A nanobody against competence protein ComFB

The target is competence protein ComFB from Bacillales, with the sequence: MTEPILVNVTEEIVHGLVRFLLFGPEYQTFCHCEKCEMEIAAYTLNRLPSNYVSTAEAREEVYNKLNNPIYISLLNKEIIRAIYAVGKSQNHS

The starting nanobody, numbered sequentially along its chain, is: QLQLVESGGGLVQAGGSMRLSCAASRNLNRYTVGWHRQAPGKQRELVAKILDFLTVYADSVKGRFTISRDNTKNTVYLQMNSLKVEDTAVYYCAAQRYYSRERYWGQGTQVTVSS

The predicted pose of the binder on its target:
């Protein structure tokens, strides 16, 4: 038994995918600052259902359930949309 | 903490194929794993990377190289087909946990493509 946690598995997955896509060759001209990365993640997450869990076992279970080609493809599309939506903003310093 | 060991490099004729392996010391769930390469006198460049079911390739290798992952073996592969002399480089495996900016590197494996 591990100590209880409170984690949104959707947020965990989206944050990782945003970094994966944004720091890829297709988006080299987009802003890569932490604020923009967080804005992209927030834009995406606000359009998705959350998946909160309270144990490490449930975290792994839900992660494995969501980590499938259909859902990841949907997330990829939503994140690309978010990159362009946030990228219309001016760069920050 | 995470150790990466590359294997599979060597000498190959142009037009040939080669598969590189990157074995990890622990499970690669939640890691972006990639292959980078560095030719003499050039900067290290991304070749391909994989996270879950998403893959990204450098334009110079699209259609020729395929990155894949076997989570049961904690191993990521780079299948390199239709090799060109220009693919000659030291190939490095890199892994990055996706909530971290820290990146782990392997020691590299030499790939030499001869005409």
């Amino acid at each position: 038994m591990t100590e209880p946690i409170l984690v949104n598995v959707t947020e965990e997955i989206v944050h990782g995918l945003v970094r994966f896509l944004l720091f890829g060759p297709e988006y080299q001209t987009f802003c890569h600052c932490e604020k923009c990365e967080m804005e992209i993640a927030a834009y995406t997450l606000n359009r998705l259902p959350s998946n909160y869990v309270s144990t490490a076992e449930a975290r792994e279970e839900v992660y494995n359930k969501l980590n499938n080609p259909i859902y990841i493809s949907l997330l990829n599309k939503e994140i690309i949309r978010a990159i362009y939506a946030v990228g219309k903003s001016q760069n920050h310093s | 903490q995470l150790q990466l060991v590359e294997s599979g490099g060597g000498l190959v004729q142009a037009g040939g194929s080669m598969r590189l392996s990157c074995a990890a010391s622990r499970n690669l769930n939640r890691y972006t794993v990639g292959w980078h390469r560095q030719a003499p006198g050039k900067q290290r460049e991304l070749v391909a990377k994989i996270l879950d079911f998403l893959t990204v390739y450098a334009d110079s290798v699209k259609g020729r190289f395929t990155i894949s992952r076997d989570n049961t073996k904690n191993t990521v592969y780079l299948q390199m087909n239709s090799l060109k002399v220009e693919d000659t480089a030291v190939y490095y495996c890199a892994a990055q946990r996706y909530y971290s900016r820290e990146r782990y590197w392997g020691q590299g494996t030499q790939v030499t493509v001869s005409s």

All structures and binding effects here are computed estimates that only experiments could confirm.

The first design, R30A/D52K, is far inferior by the score to the starting nanobody, which remains the parent, or best design so far. In the parent, Arg30 of CDR1 forms salt bridges with the target's Glu12 and Glu60, while Asp52 of CDR2 hydrogen-bonds to the target's Tyr63 and Asn67. The mutant has no reliable predicted placement. Alanine cannot form salt bridges and lysine reverses the charge at 52, so either mutation could be responsible.

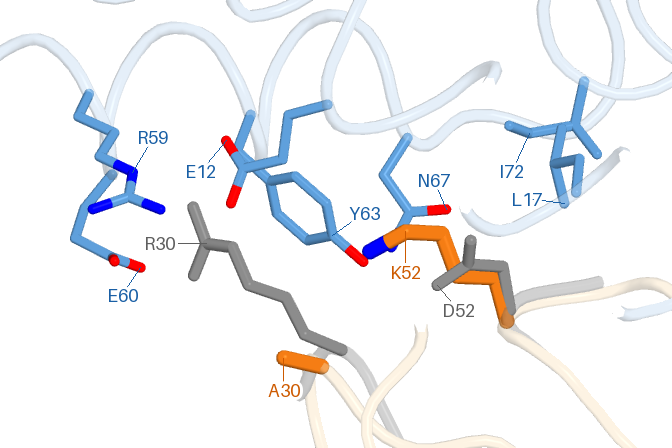
R30A/D52K is laid onto the parent's pose, with old side chains gray, new ones orange and target residues, including Glu12, Glu60, Tyr63 and Asn67, blue. The close-ups each come from a single predicted structure, whose polar contacts are dashed; the text counts only contacts that most of the models share.

L51N/L54G, a pair in CDR2, gives an inferior design. The parent's Leu51 lies against the target's Leu17 and Phe20, and its Leu54 against Phe20, Ile72 and Asn76, a largely nonpolar surface. How the mutant sits is uncertain. Removing the whole side chain at 54 plausibly costs packing, although this design alone cannot separate the two mutations.

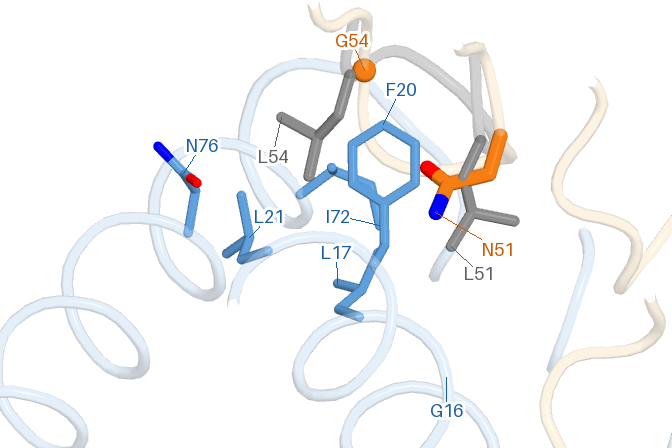
L51N/L54G is overlaid on the parent's pose beside the target's Leu17, Phe20, Ile72 and Asn76.

With L51D alone, the design is far inferior by the score. Aspartate replaces the leucine that meets the target's Leu17 and Phe20, and no dependable complex emerges. A likely reason is the cost of stripping water from a carboxylate beside nonpolar side chains.

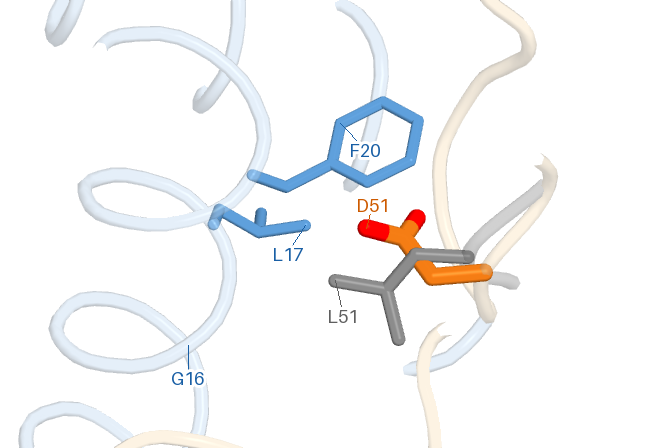
L51D is superimposed on the parent's pose near the target's Gly16, Leu17 and Phe20.

N29D/L54F proves inferior to the parent. Asn29 in CDR1 only grazes the target's Glu60, Tyr63 and Asn64, whereas the binder's Leu54 fits among the target's Phe20, Ile72 and Asn76. Aspartate may be repelled by Glu60, and phenylalanine may be too bulky for its site, but the mutant's placement is too uncertain to confirm either idea.

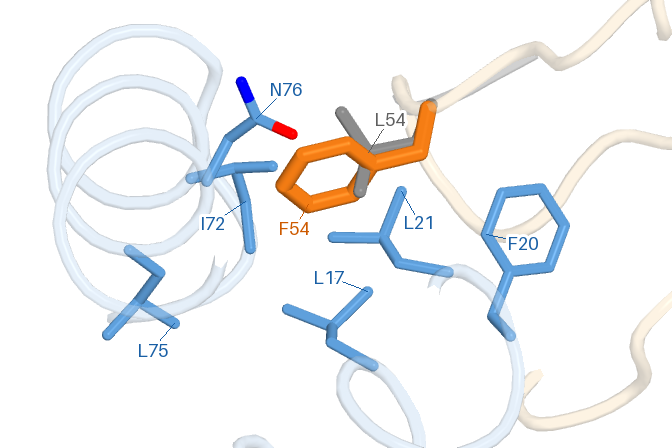
L54F is shown with the target's Leu17, Phe20, Ile72 and Asn76.

The CDR3 pair Y98L/R101G is also inferior by the score. The parent's Tyr98 rests on the target helix at Glu12, Ile13 and Gly16, and its Arg101 forms a salt bridge with the target's Glu37. New contacts cannot be assigned reliably. Leucine may cover the helix less well than a flat ring, and glycine gives up the charge pair.

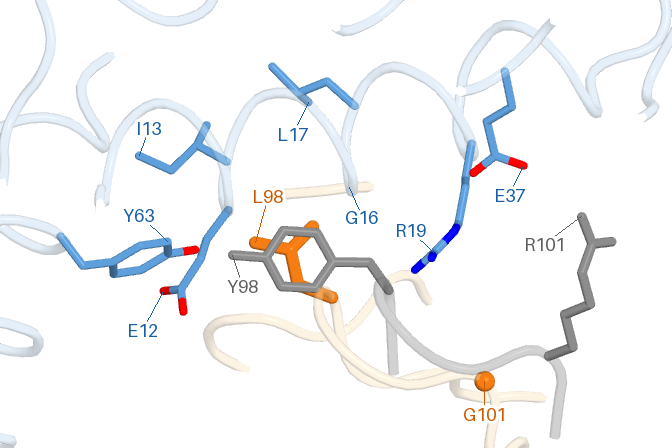
Y98L/R101G appears with the target's Glu12, Ile13, Gly16, Arg19 and Glu37.

Y98R by itself yields a far inferior design. The ring over the target's Gly16 is gone, and the nanobody finds no well-defined position. Glycine leaves a shallow patch on a helix, which probably suits an aromatic ring better than a flexible, charged side chain.

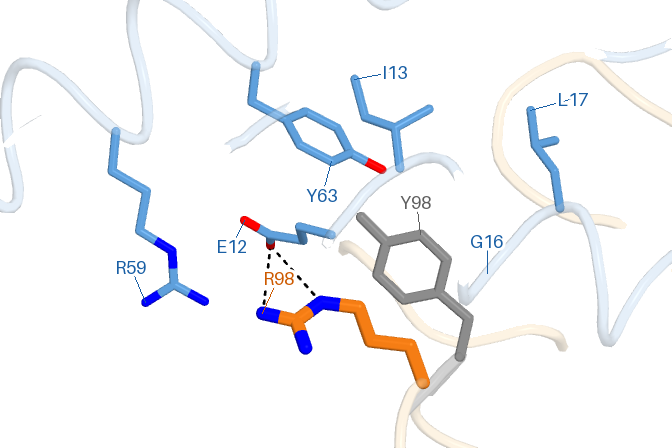
Y98R is drawn with the target's Glu12, Ile13, Gly16 and Arg59.

L51N by itself is far superior by the score and becomes the parent. Asn51 keeps the contact with the target's Phe20 but releases Leu17. The binder's Phe53 now reaches the target's Leu17 and Ile13 and leaves Asn68, while its Asp52 switches to a backbone hydrogen bond with the target's Asn67. The gain may therefore come from CDR2 settling so that its aromatic ring is better buried. Aspartate has nearly the shape of asparagine, which suggests that charge is the trouble in L51D. The result also points to glycine as the liability in L51N/L54G.

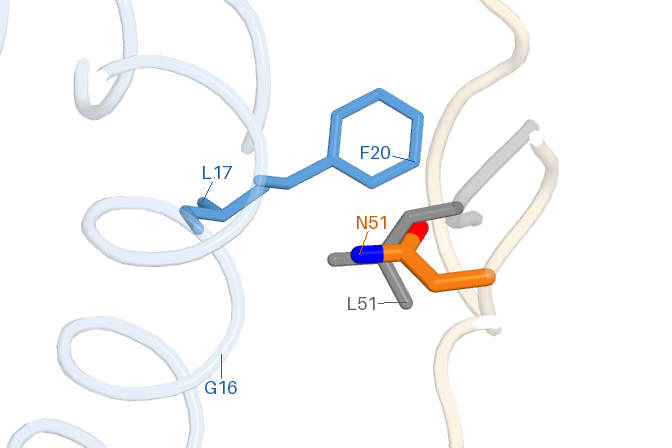
L51N is shown beside the target's Gly16, Leu17 and Phe20.

Adding N29R/Q96S gives a superior design, and both mutations are carried forward. Where Asn29 only brushes the target, Arg29 forms a salt bridge with its Glu60, lies against Tyr63 and hydrogen-bonds to Asn64. In CDR3, Ser96 loses the contact that Gln96 makes with the target's Arg19. The reach and charge of arginine are the likelier source of the gain, though neither mutation is tested alone.

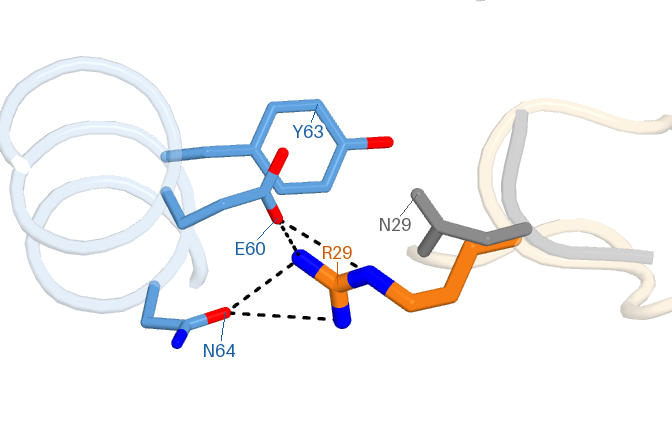
N29R appears with the target's Glu60, Tyr63 and Asn64.

By the score, R30H/T32M in CDR1 is far inferior and is discarded. His30 still touches the target's Tyr63, but a hydrogen bond to Glu60 replaces the salt bridges of Arg30 to Glu12 and Glu60. The binder's Met32 meets the target's Phe20, as threonine does, while its Tyr99 loses a hydrogen bond to the target's Glu11. A shorter, mostly neutral histidine probably serves this acidic patch poorly, although methionine may share the blame.

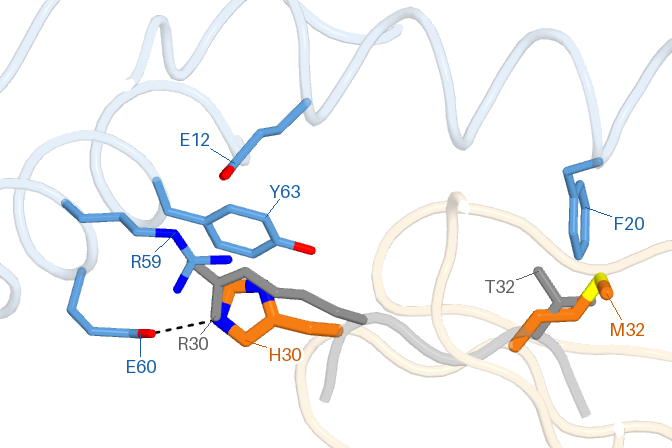
R30H/T32M is drawn with the target's Glu12, Phe20, Glu60 and Tyr63.

The combination N51L/L54I/Y98F is far inferior as well. Leu51 still touches the target's Phe20, Ile54 loses the target's Leu17, and Phe98 adds the target's Glu12 to its contact with Gly16. The binder's Phe53 withdraws from the target's Ile13 toward Asn68 and Pro69, and its Asp52 reverts to the earlier hydrogen bond with Asn67. Restoring leucine seems to undo the CDR2 rearrangement, though the other mutations may contribute.

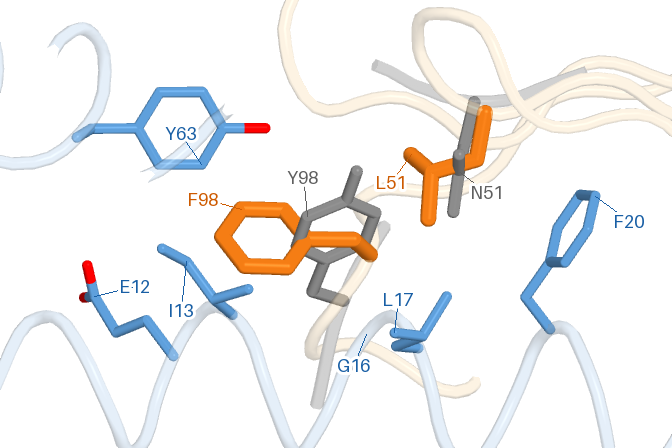
Y98F and N51L are shown with the target's Glu12, Ile13, Gly16, Leu17 and Phe20.

F53P/Y57G, both in CDR2, makes the design far inferior by the score. The parent's Phe53 sits among the target's Ile13, Leu17, Tyr63, Asn67 and Ile72, whereas proline merely skims the last three. Gly57 loses a faint contact with the target's Pro25. The nanobody shifts, and its Arg29 leaves the target's Glu60, Tyr63 and Asn64. New contacts with the target's Val7 and Glu11 apparently do not make up for these losses.

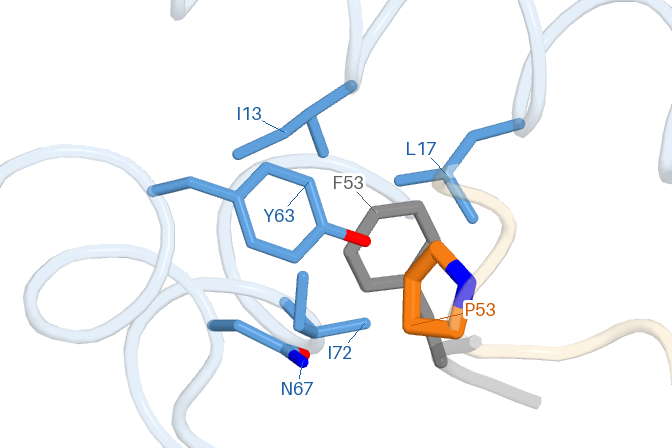
F53P appears among the target's Ile13, Leu17, Tyr63, Asn67 and Ile72.

R30G/N51D/D52I comes out far inferior to the parent. It removes the arginine that pairs with the target's Glu12 and Glu60, introduces a charge at the position facing Phe20, and takes away the side chain that hydrogen-bonds to Tyr63. No trustworthy placement results, and any of the three mutations could be the cause.

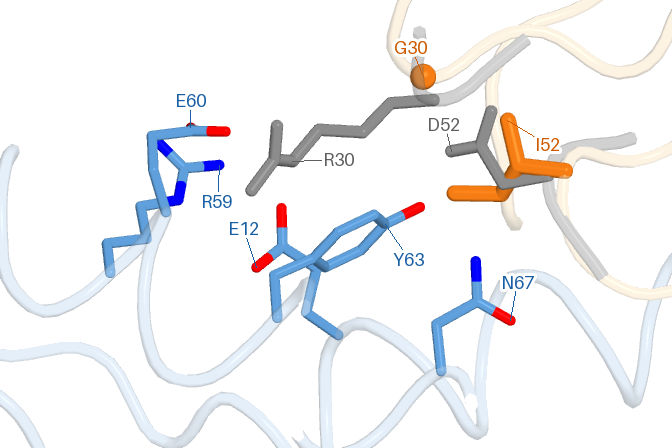
D52I and R30G are laid onto the parent's pose near the target's Glu12, Glu60, Tyr63 and Asn67.

Y31L/L54Q/Y98F is superior by the score and becomes the parent. Position 31 in CDR1 has no lasting target contact before or after. Gln54 keeps leucine's contacts with the target's Leu17 and Phe20, and trades Ile72 for a hydrogen bond to Asn76. Phe98 stays over the target's Gly16 and gains a backbone hydrogen bond to Arg19. Glutamine plausibly suits the edge of a nonpolar patch, packing with its stem and bonding with its tip, and the hydroxyl at 98 appears dispensable. The credit nevertheless belongs to the three mutations together.

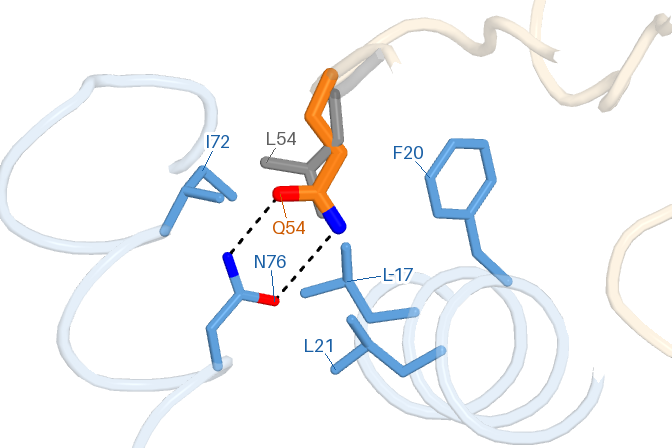
L54Q is drawn with the target's Leu17, Phe20, Ile72 and Asn76.

With T32I/D52T/F53R, the design is far inferior. Ile32 touches the target's Arg19 as well as Phe20, and Thr52 keeps a hydrogen bond to the target's Tyr63 but loses the backbone bond to Asn67. Arg53 leaves the site that phenylalanine fills and lies along the target's Asn67, Asn68 and Pro69, while the binder's Arg29 parts from Tyr63 and Asn64. A plausible reading is that this largely nonpolar site does not accept a charged group.

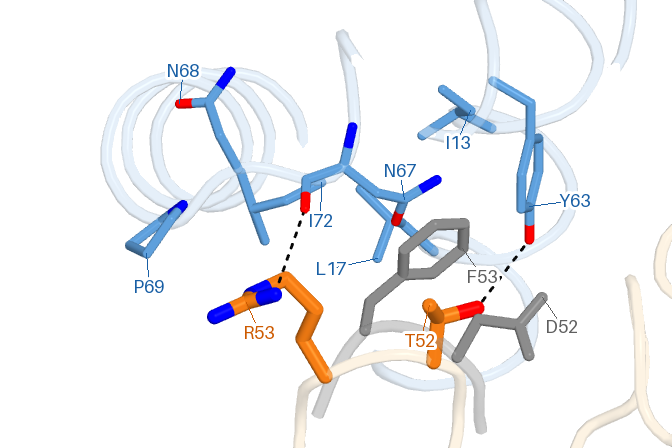
F53R and D52T are shown with the target's Ile13, Leu17, Tyr63, Asn67, Asn68 and Pro69.

F53T/Y99H/R101H is likewise far inferior by the score. Of the target residues around Phe53, the small Thr53 retains only Asn67. In CDR3, His99 keeps the target's Glu12 but loses His15, and His101 keeps the target's Glu34 but loses the Glu37 salt bridge and a hydrogen bond to the His32 backbone. The binder's Gln54 also loses its bond to Asn76. Contacts thin out in both loops, so the cost may be shared.

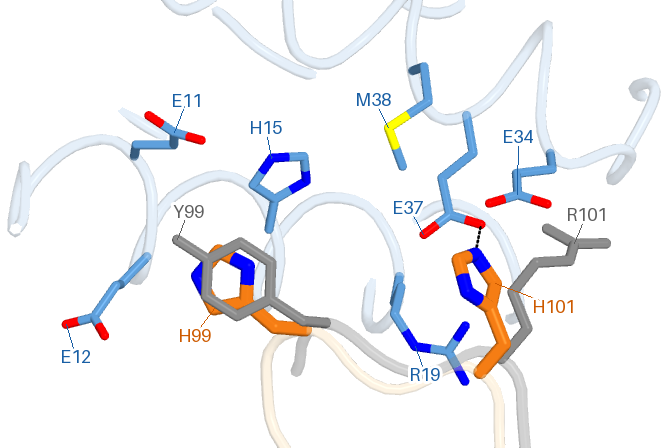
R101H and Y99H appear with the target's Glu12, His15, Glu34 and Glu37.

D52T/T55S/R101S gives a far inferior design, and the parent stands. Thr52 lacks the hydrogen bonds of Asp52 and hardly reaches the target's Tyr63 and Asn67, while position 55 in CDR2 remains marginal to the target's Phe20. Ser101 only grazes the target's Arg19, giving up the contacts of arginine with His32, Glu34 and Glu37. The lost polar interactions at 52 and 101 are the likeliest explanation.

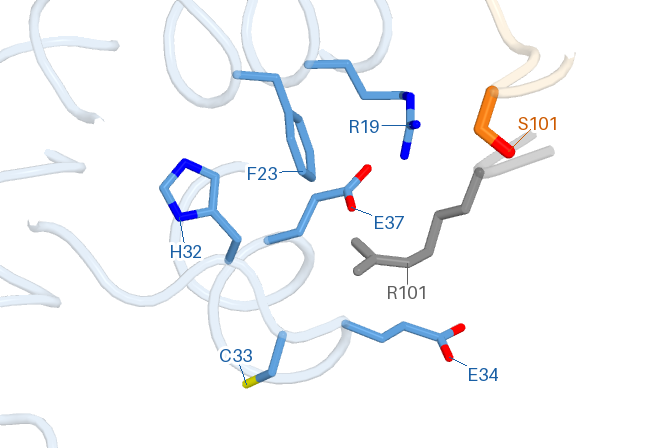
R101S is drawn with the target's Arg19, His32, Glu34 and Glu37.

The best design overall carries N29R/Y31L/L51N/L54Q/Q96S/Y98F. It is far superior to the starting nanobody by the score, and its interface is predicted with confidence. Its sequence is: QLQLVESGGGLVQAGGSMRLSCAASRNLRRLTVGWHRQAPGKQRELVAKINDFQTVYADSVKGRFTISRDNTKNTVYLQMNSLKVEDTAVYYCAASRFYSRERYWGQGTQVTVSS

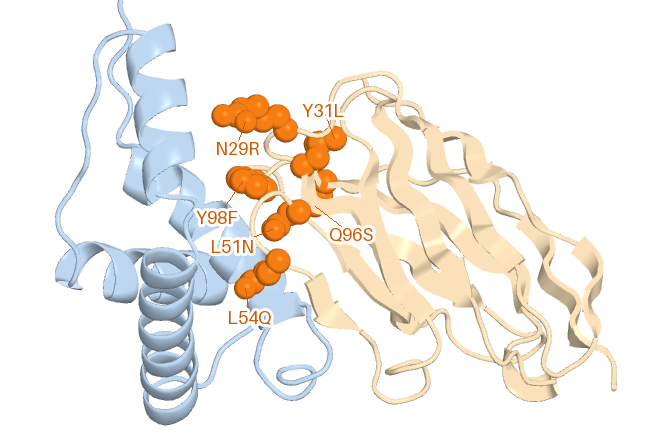
The whole final complex shows the target in pale blue and the binder in pale orange, with side chains that differ from the start as orange spheres.

Against ComFB, the predictions favor a binder that covers a nonpolar center and pairs with the acidic residues around it. At the center they favor phenylalanine at 53, reaching the target's Ile13, Leu17 and Ile72, and an aromatic ring at 98 over the target's Gly16. Neutral asparagine at 51, beside the target's Phe20, gives the only gain in predicted binding traced to a single mutation. The binder's Thr32, Lys49 and Val56 also surround Phe20, as does its Gln54, which adds a hydrogen bond to the target's Asn76.

Around this center, the favored design has arginines at 29 and 30 for the target's Glu60 and Glu12, arginine at 101 for Glu37, aspartate at 52 for Tyr63 and Asn67, and tyrosine at 99 against Glu12 and His15. The predictions most clearly disfavor aspartate at 51 and arginine at 98. On the less direct evidence of combined mutations, they also disfavor losing the ring at 53, placing glycine or phenylalanine at 54, replacing Asp52, and exchanging Arg30 or Arg101 for shorter side chains.